# Greasy Helices, Acidic Edges: Designing a Binder for uL22

How does a small protein hold a surface that is oily in the middle and charged around the edge? That is the problem posed by this site on the large ribosomal subunit protein uL22, from Myxococcota. The binder is a minibinder of 83 residues.

Target sequence: MEAIAKARFQRISVRKARIILDMVRGKNVALALDELRFTNKAAAPIVEKLLSSAVANFENKYQQADLDKLVISRAFADKAPDQHMRRWRPRAQGSASRIQKGMSHLTVVISDGAGEEV

Starting binder sequence: SPRARAALIARRILRRLRRARGLPPEARRREHEEIARWLDEQGLPGNAEVVRRSMRSGDLSPAARKFLRRVIERKAEERLRRQ

This is the structural model for those sequences.
């Protein structure tokens, strides 16, 4: 049994998102939720919320499932399109006047480990 | 109702954990181990491990507490409905 959750257009670079997603991939969901509190990174609350959404999706999909054995089977981020257009930069002192904000789409998949058996 | 009784059981466990934050370290570790053993007996080893790992800090993250509450509620409701 599996459930997926996605967080689109998060104000976090894909590199920073991937650091936190790598940290939690393969872990039990209960452990991951608790360990994220020790992570002083902007992506940590994003991933925490995303995992909570995945759990809610799992509950809605499988009402009799055992939540205690859920693990994070997949966790990844993709670069979201910036809303910034390419800009001219040739100002005498404005070379750093534009800040490119990285945005990411984050995805997690949680599973109870039942695999693909019927 | 079974759902209401299950919610009370979960709230009592979470309250014990919250109150354990104010205990001396040895008493806090003992309280966490008692709760973790109870979780093991309920068939909840994943959350039992979380409670054991929190012995030193005496605290769970808000997300981990919410998840623990939900897991206890579901297990307790399941048991009460079989009665």
């Amino acid at each position: 049994m599996e459930a997926i959750a996605k967080a689109r257009f998060q104000r976090i670079s894909v590199r920073k998102a991937r650091i936190i997603l790598d940290m939690v991939r393969g872990k039990n969901v209960a452990l991951a939720l608790d360990e994220l509190r020790f992570t002083n990174k902007a992506a940590a609350p994003i991933v925490e919320k995303l995992l909570s959404s995945a759990v809610a999706n799992f509950e809605n999909k499988y009402q009799q499932a055992d939540l205690d054995k859920l693990v994070i089977s997949r966790a990844f981020a993709d670069k979201a399109p910036d809303q910034h257009m390419r800009r001219w930069r040739p100002r005498a002192q404005g070379s750093a006047s534009r800040i490119q904000k990285g945005m990411s789409h984050l995805t997690v998949v949680i599973s109870d480990g039942a695999g693909e058996e019927v | 109702s079974p759902r209401a009784r299950a919610a009370l059981i979960a709230r009592r466990i979470l309250r014990r954990l919250r109150r354990a934050r104010g205990l001396p370290p040895e008493a806090r570790r003992r309280e966490h181990e008692e709760i973790a053993r109870w979780l093991d007996e309920q068939g909840l080893p994943g959350n039992a491990e979380v409670v054991r790992r929190s012995m030193r800090s005496g605290d769970l993250s808000p997300a981990a507490r919410k998840f623990l509450r939900r897991v206890i509620e579901r297990k307790a409701e399941e048991r009460l409905r079989r009665q």

On the target, V29, A30, L31, L33, V55 and L67 offer greasy side chains. Around them sit the acids D34, E35, E59, D66 and D68, with R37 as a basic exception. The binder answers with two helices. Helix 3 carries E49, V50 and R53; helix 4 carries A63, A64, F67, R70, V71 and R74. F67 meets the oily patch, while the arginines pair with target acids.

Every structure and every effect below is computed, taken from how a structure prediction model rates the interface, and none has been measured. Each round changes the parent, meaning the best design so far.

## 1. L60Y + A64F

What happens when two aromatic rings arrive together, L60Y in the loop before helix 4 and A64F on the helix itself? The double mutant is predicted to bind much worse, so the parent stays. In the parent, the binder's L60 only grazes D34 and R37, while A64 sits against L33 and D34. Neither new ring gets a reliable placement. Bulk may be the trouble at the close-fitting A64, but the pair cannot tell us which mutation does the harm.

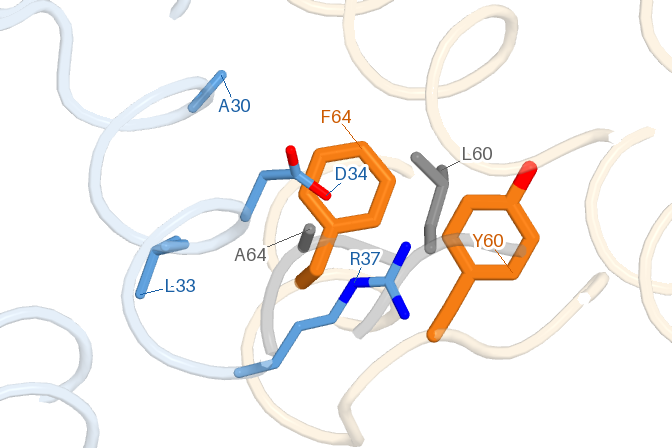
Close-up of L60Y and A64F, with the old side chains gray, the new ones orange and target residues A30, L33, D34 and R37 blue. Dashes in these pictures mark polar contacts in a single prediction; a bond that most other predictions lack is treated as absent in the text.

## 2. E49V

E49 lies on helix 3. Would a greasy, uncharged side chain serve better there, as in E49V? The model says no: binding is predicted to be much worse, and E49 is kept. The parent's E49 rests against the target's L31, so valine might look like a natural partner. Yet its placement is uncertain, and the one listed contact does not explain so large a loss.

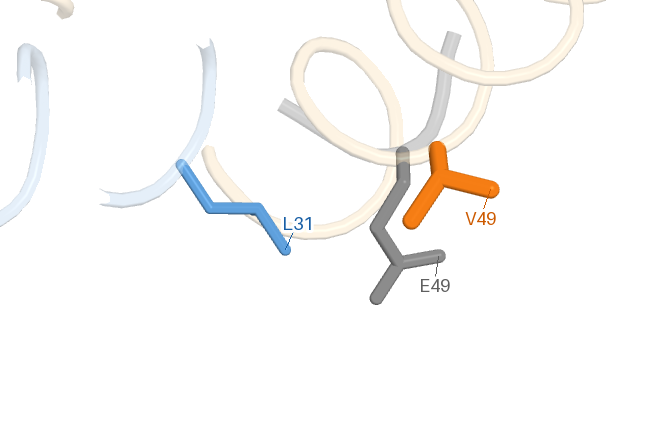
Close-up of E49V laid onto the earlier design's pose, with target residue L31.

## 3. L60F

Suppose the loop mutation is an aromatic one again, but alone: L60F. What does one ring do? It is predicted to bind much worse, and the parent is unchanged. L60 makes only marginal contact with the target's D34 and R37, and the model cannot settle where the phenylalanine goes. With so little contact to lose, the interface does not account for the drop.

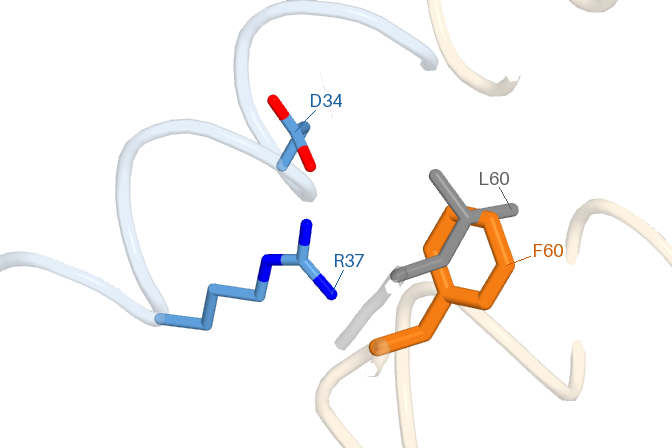
Close-up of L60F, with target residues D34 and R37.

## 4. F67L

F67 sits on helix 4, facing the target. Can a smaller, non-aromatic side chain do its job, as in F67L? Predicted binding falls a long way, so phenylalanine stays. F67 touches V29, A30, L33, V55 and L67 on the target; leucine keeps V29, A30 and L67 but loses L33 and V55. The binder's neighboring A64 also loses its contact with L33. Leucine is greasy too, so the likely shortfall is size: it covers less of the patch.

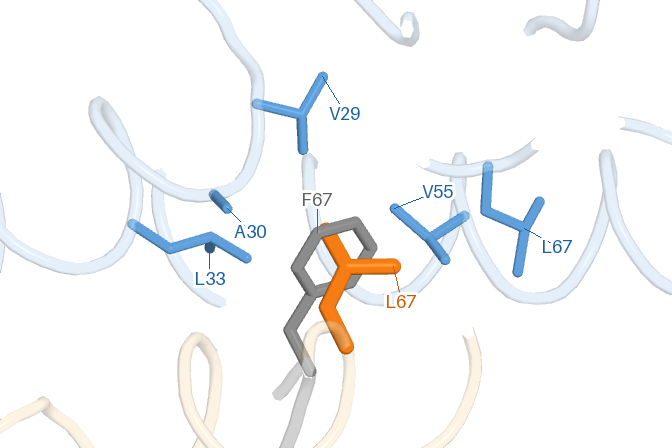
Close-up of F67L, with target residues V29, A30, L33, V55 and L67.

## 5. F67Q

What if the same position turns polar, with F67Q? The variant is predicted to bind much worse and is dropped. The parent's ring is surrounded by five greasy target residues, V29, A30, L33, V55 and L67. Glutamine finds no dependable position among them, probably because a polar amide is poorly matched to an oily setting.

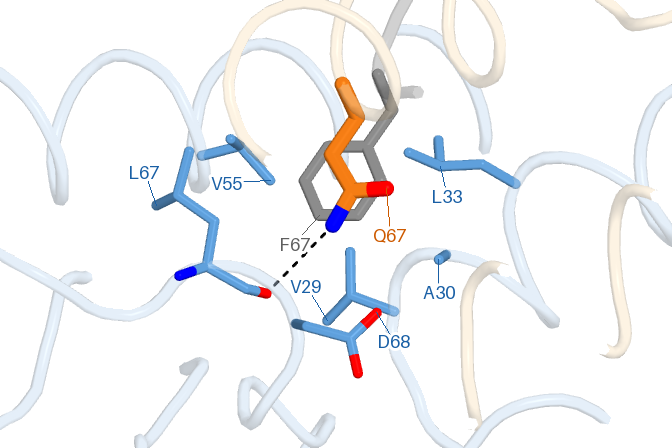
Close-up of F67Q, with target residues V29, A30, L33, V55, L67 and D68.

## 6. E49M + R70N

Now two helices change at once: E49M on helix 3 and R70N on helix 4. Does the interface tolerate both? Much worse binding is predicted, and neither mutation is carried forward. E49 had rested on the target's L31, and R70 had both touched E59 and formed a salt bridge with it. Asparagine is neutral, so it cannot replace that charge pairing. This is a plausible part of the loss, though the shares of the two mutations remain unknown.

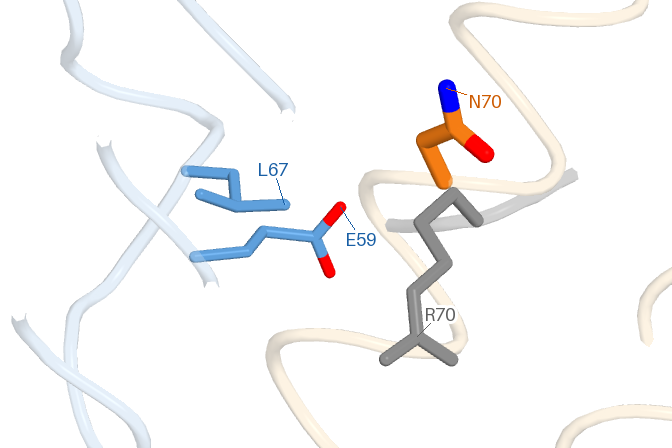
Close-up of R70N laid onto the earlier design's pose, with target residues E59 and L67.

## 7. F67M

Methionine is long, flexible and greasy. Is F67M a fair substitute for the ring on helix 4? Not according to the model, which predicts much worse binding; F67 remains in the parent. The phenylalanine's contacts with V29, A30, L33, V55 and L67 have no trustworthy counterpart here. Methionine shares the greasy character but not the flat aromatic ring, which may be what the patch rewards.

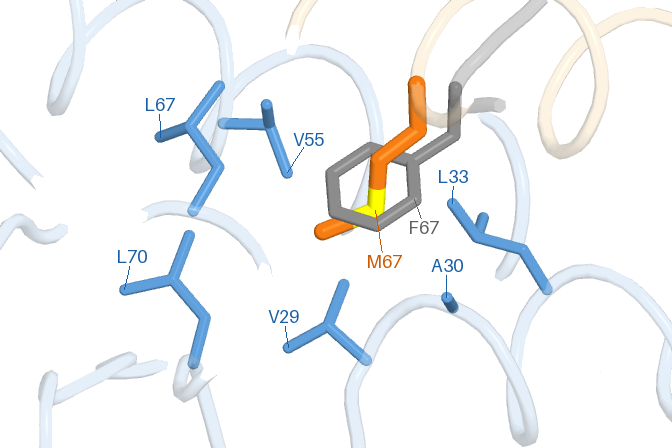
Close-up of F67M, with target residues V29, A30, L33, V55, L67 and L70.

## 8. A63V + F67L

Could a slightly larger side chain beside a smaller one rebalance the surface, with A63V and F67L both on helix 4? The combination is predicted to bind much worse, leaving the parent in place. A63 had touched L33 and E48 on the target, and F67 had covered the greasy patch. Neither replacement is placed with confidence. Since F67L alone was already costly, this round says little about A63V itself.

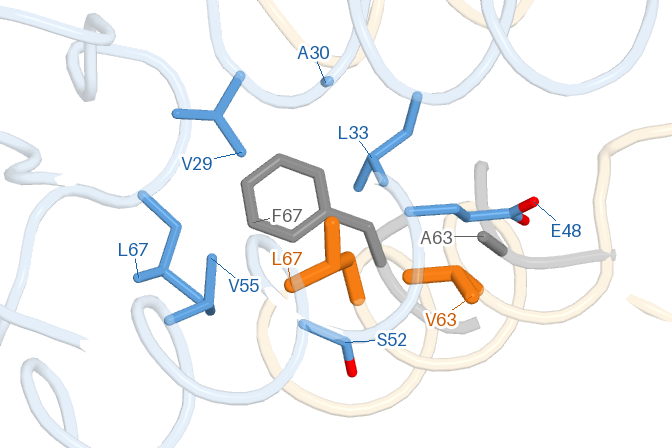
Close-up of A63V and F67L, with target residues V29, A30, L33, E48, S52, V55 and L67.

## 9. P45L

P45 stands at the beginning of helix 3. What follows if this rigid residue becomes a flexible, greasy one, P45L? Binding is expected to be much worse, and the proline is retained. It makes only slight contact with the target's D68, so little is lost there directly. Proline does restrict the backbone, and losing that restraint may matter, but the contacts cannot confirm it.

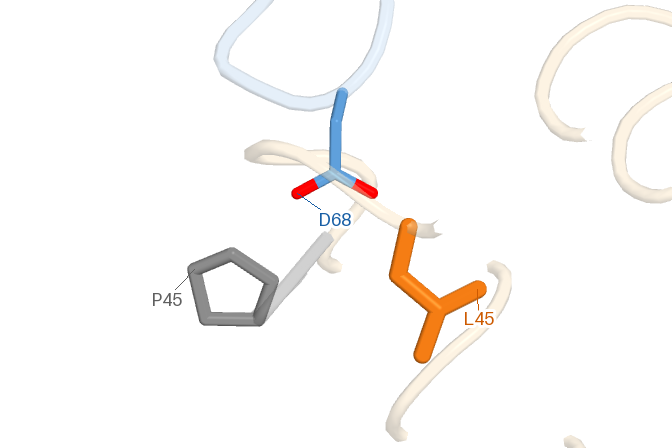
Close-up of P45L laid onto the earlier design's pose, with target residue D68.

## 10. E49Y

Back on helix 3, might a large aromatic side chain make more of its surroundings, as in E49Y? The prediction is much worse binding, so the glutamate stays. It had rested on the target's L31, and the tyrosine has no reliable position. Tyrosine is bulkier and lacks the negative charge, but L31 alone does not reveal which difference counts.

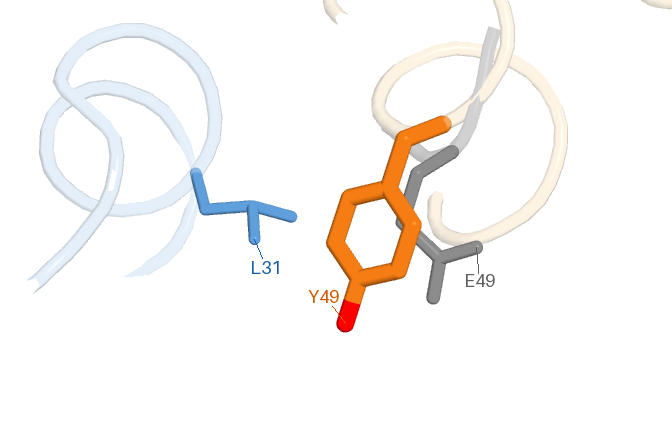
Close-up of E49Y laid onto the earlier design's pose, with target residue L31.

## 11. E78Q

Far along helix 4, E78 has no steady contact with the target. Does trading its acid for a neutral amide, E78Q, change anything? Yes: the mutant is predicted to bind better and becomes the new parent. The Q78 side chain now hydrogen-bonds to the backbone of the target's Q64. With D66 in the same target loop, a neutral polar group may simply suit the place better than another negative charge.

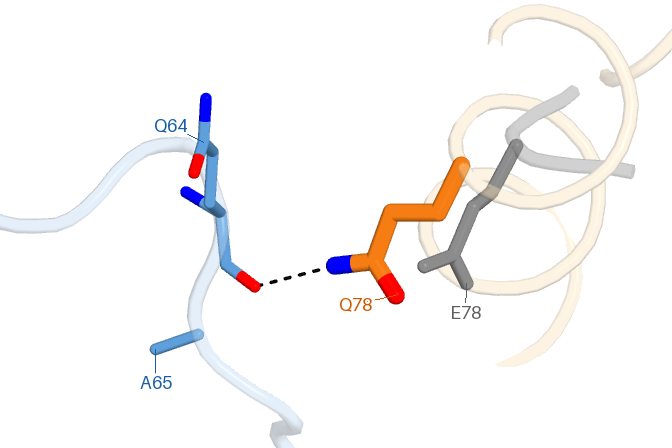
Close-up of E78Q, with target residues Q64 and A65.

## 12. R53L + R74G

What do two arginines contribute? R53L on helix 3 and R74G on helix 4 remove both. Binding is predicted to be much worse, and the parent keeps its arginines. R53 had touched L31 and paired with E35. R74 had paired with E59, touched Q63 and L67, and hydrogen-bonded to the backbone of Y62 and Q63. Two positive charges facing target acids are gone, a likely reason for the loss, although the round cannot divide the blame.

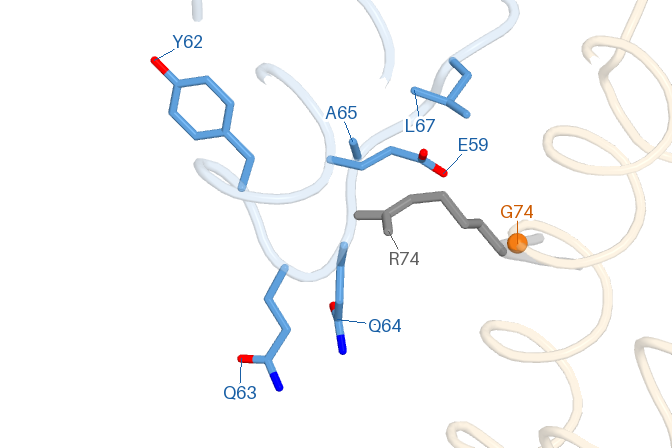
Close-up of R74G, with target residues E59, Y62, Q63, Q64, A65 and L67.

## 13. L60I + K75G

How does the binder fare with a reshaped loop side chain, L60I, and a lysine cut back to nothing on helix 4, K75G? Much worse, by prediction, and both are discarded. L60 had scarcely met D34 and R37, whereas K75 had formed a salt bridge with the target's D66. Glycine has no charge with which to restore that pairing, which may explain some of the damage; L60I's part stays unresolved.

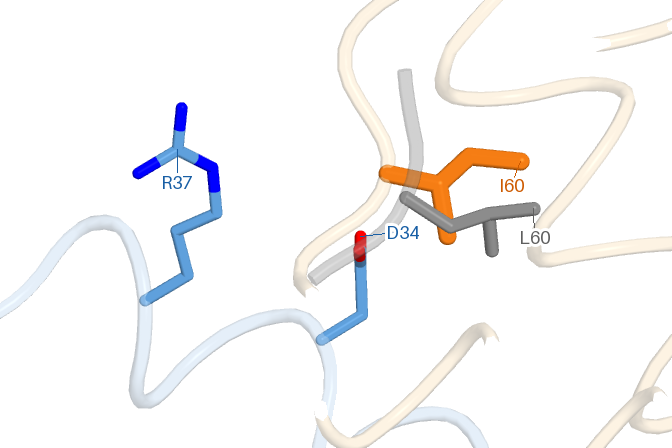
Close-up of L60I, with target residues D34 and R37.

## 14. A63E

A63 is small and sits on helix 4. Is there room, and a use, for a longer acidic side chain, A63E? The model predicts much worse binding, so alanine is kept. It had nestled against L33 and E48 on the target. Glutamate is larger and brings a negative charge toward E48, itself an acid, so repulsion is a reasonable suspicion.

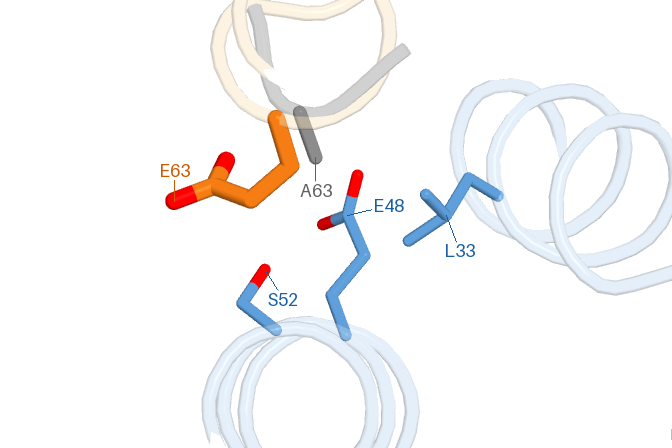
Close-up of A63E, with target residues L33, E48 and S52.

## 15. E49R

If the target is rich in acids, does reversing the charge on helix 3 help, with E49R? It does not: predicted binding is much worse, and the parent stands. E49's listed partner is L31, which is greasy rather than acidic, so the arginine has no evident charge to answer at that contact. Beyond that, the contacts leave the size of the effect unexplained.

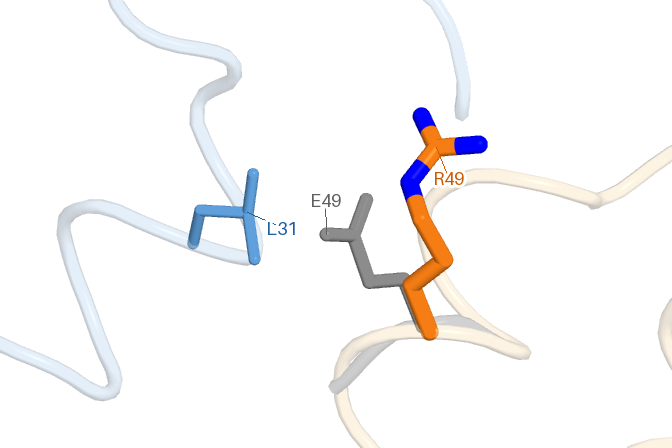
Close-up of E49R laid onto the earlier design's pose, with target residue L31.

## 16. G46K

G46, near the start of helix 3, has no side chain, and its backbone hydrogen-bonds to D68. What might a long, positive one add, as in G46K? The mutant is predicted to bind better, and it becomes the parent. K46 keeps the backbone bond and adds side-chain contact with N28 and D68. A positive charge beside an aspartate is a sensible explanation. The gain comes despite lost contacts elsewhere: R53 with L31, A63 with L33, and S61's hydrogen bond to the backbone of L33.

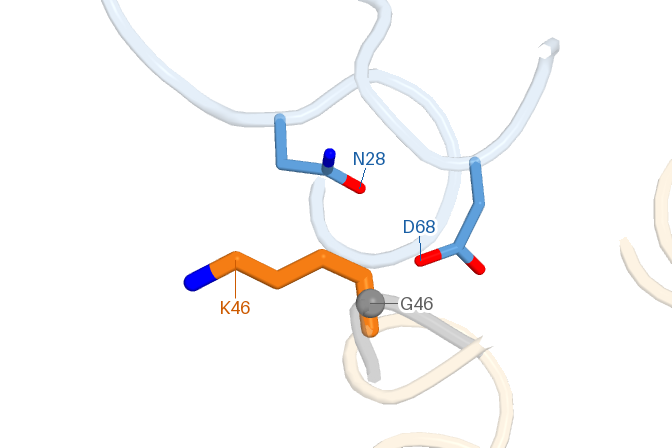
Close-up of G46K, with target residues N28 and D68.

## 17. F67I

One more greasy shape for helix 4: can a branched side chain, F67I, stand in for the ring? Binding is predicted to be much worse, so F67 survives again. Its contacts with V29, A30, L33, V55 and L67 are not reliably replaced. Isoleucine is greasy but smaller and not aromatic, which probably leaves the patch less well filled.

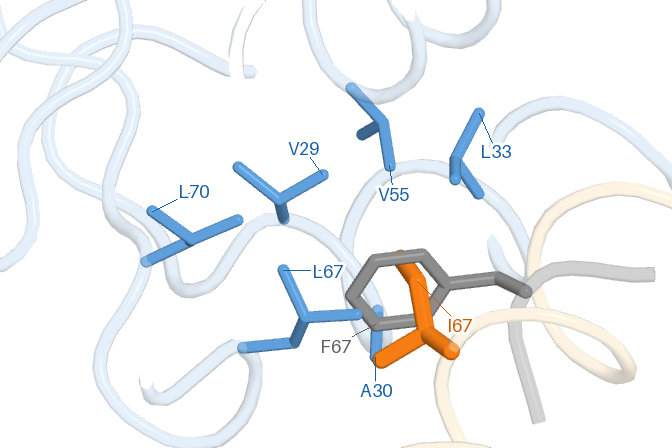
Close-up of F67I, with target residues V29, A30, L33, V55, L67 and L70.

## 18. S54N + L60M

What if helix 3 gains a longer polar side chain, S54N, while the loop takes a flexible greasy one, L60M? Together they are predicted to bind better, and the pair joins the parent. S54 had no steady target contact; N54 hydrogen-bonds to D34. M60 still only skims D34 and R37, and A64 now touches L33 and D34. The new hydrogen bond is the clearest candidate for the gain, but the mutations were not tested apart.

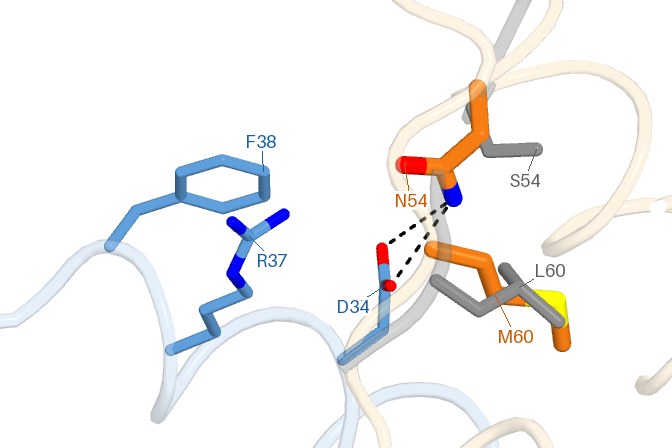
Close-up of S54N and L60M, with target residues D34, R37 and F38.

## What this target wants from a binder

The overall best is this last parent, carrying E78Q, G46K, S54N and L60M. It is predicted to bind far better than the starting design, with a confidently modelled interface.

Final binder sequence: SPRARAALIARRILRRLRRARGLPPEARRREHEEIARWLDEQGLPKNAEVVRRNMRSGDMSPAARKFLRRVIERKAEQRLRRQ

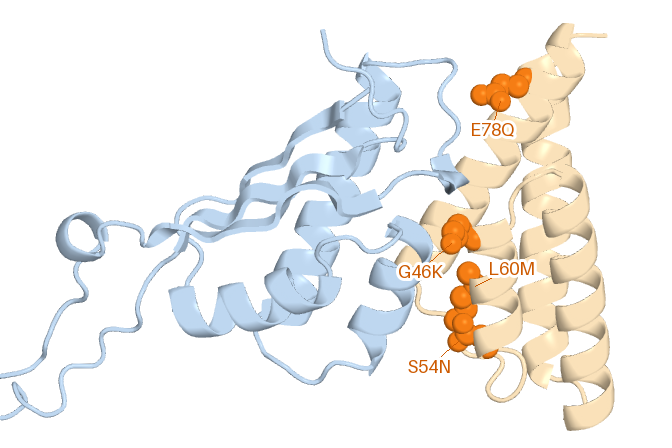
The whole final complex, with the target pale blue, the binder pale orange and the side chains that differ from the start shown as orange spheres.

At the center, the predictions favor phenylalanine at position 67. Leucine, isoleucine, methionine and glutamine all fare much worse, so greasiness alone is not enough. Beside it, keep A63 small: glutamate is costly there, while valine was tried only alongside F67L. A64 also fits as alanine, though its phenylalanine variant came with a second mutation.

Around the edge, the predictions favor side chains that answer the target's acids and exposed backbone. K46 meets D68, and Q78 reaches the backbone of Q64. N54 bonds to D34, with its benefit shared with L60M. R53, R70, R74 and K75 pair with E35, E59, E59 and D66; removing them always accompanied a large loss, but never in a single-mutation test.

Two positions urge caution. E49 resists valine, tyrosine and arginine, and methionine failed in a pair, for reasons its contact with L31 does not show. P45 is also best left alone. At L60, phenylalanine is unfavorable, while methionine is accepted alongside S54N. A residue with few visible contacts can still matter, so a quiet position is not automatically a free one.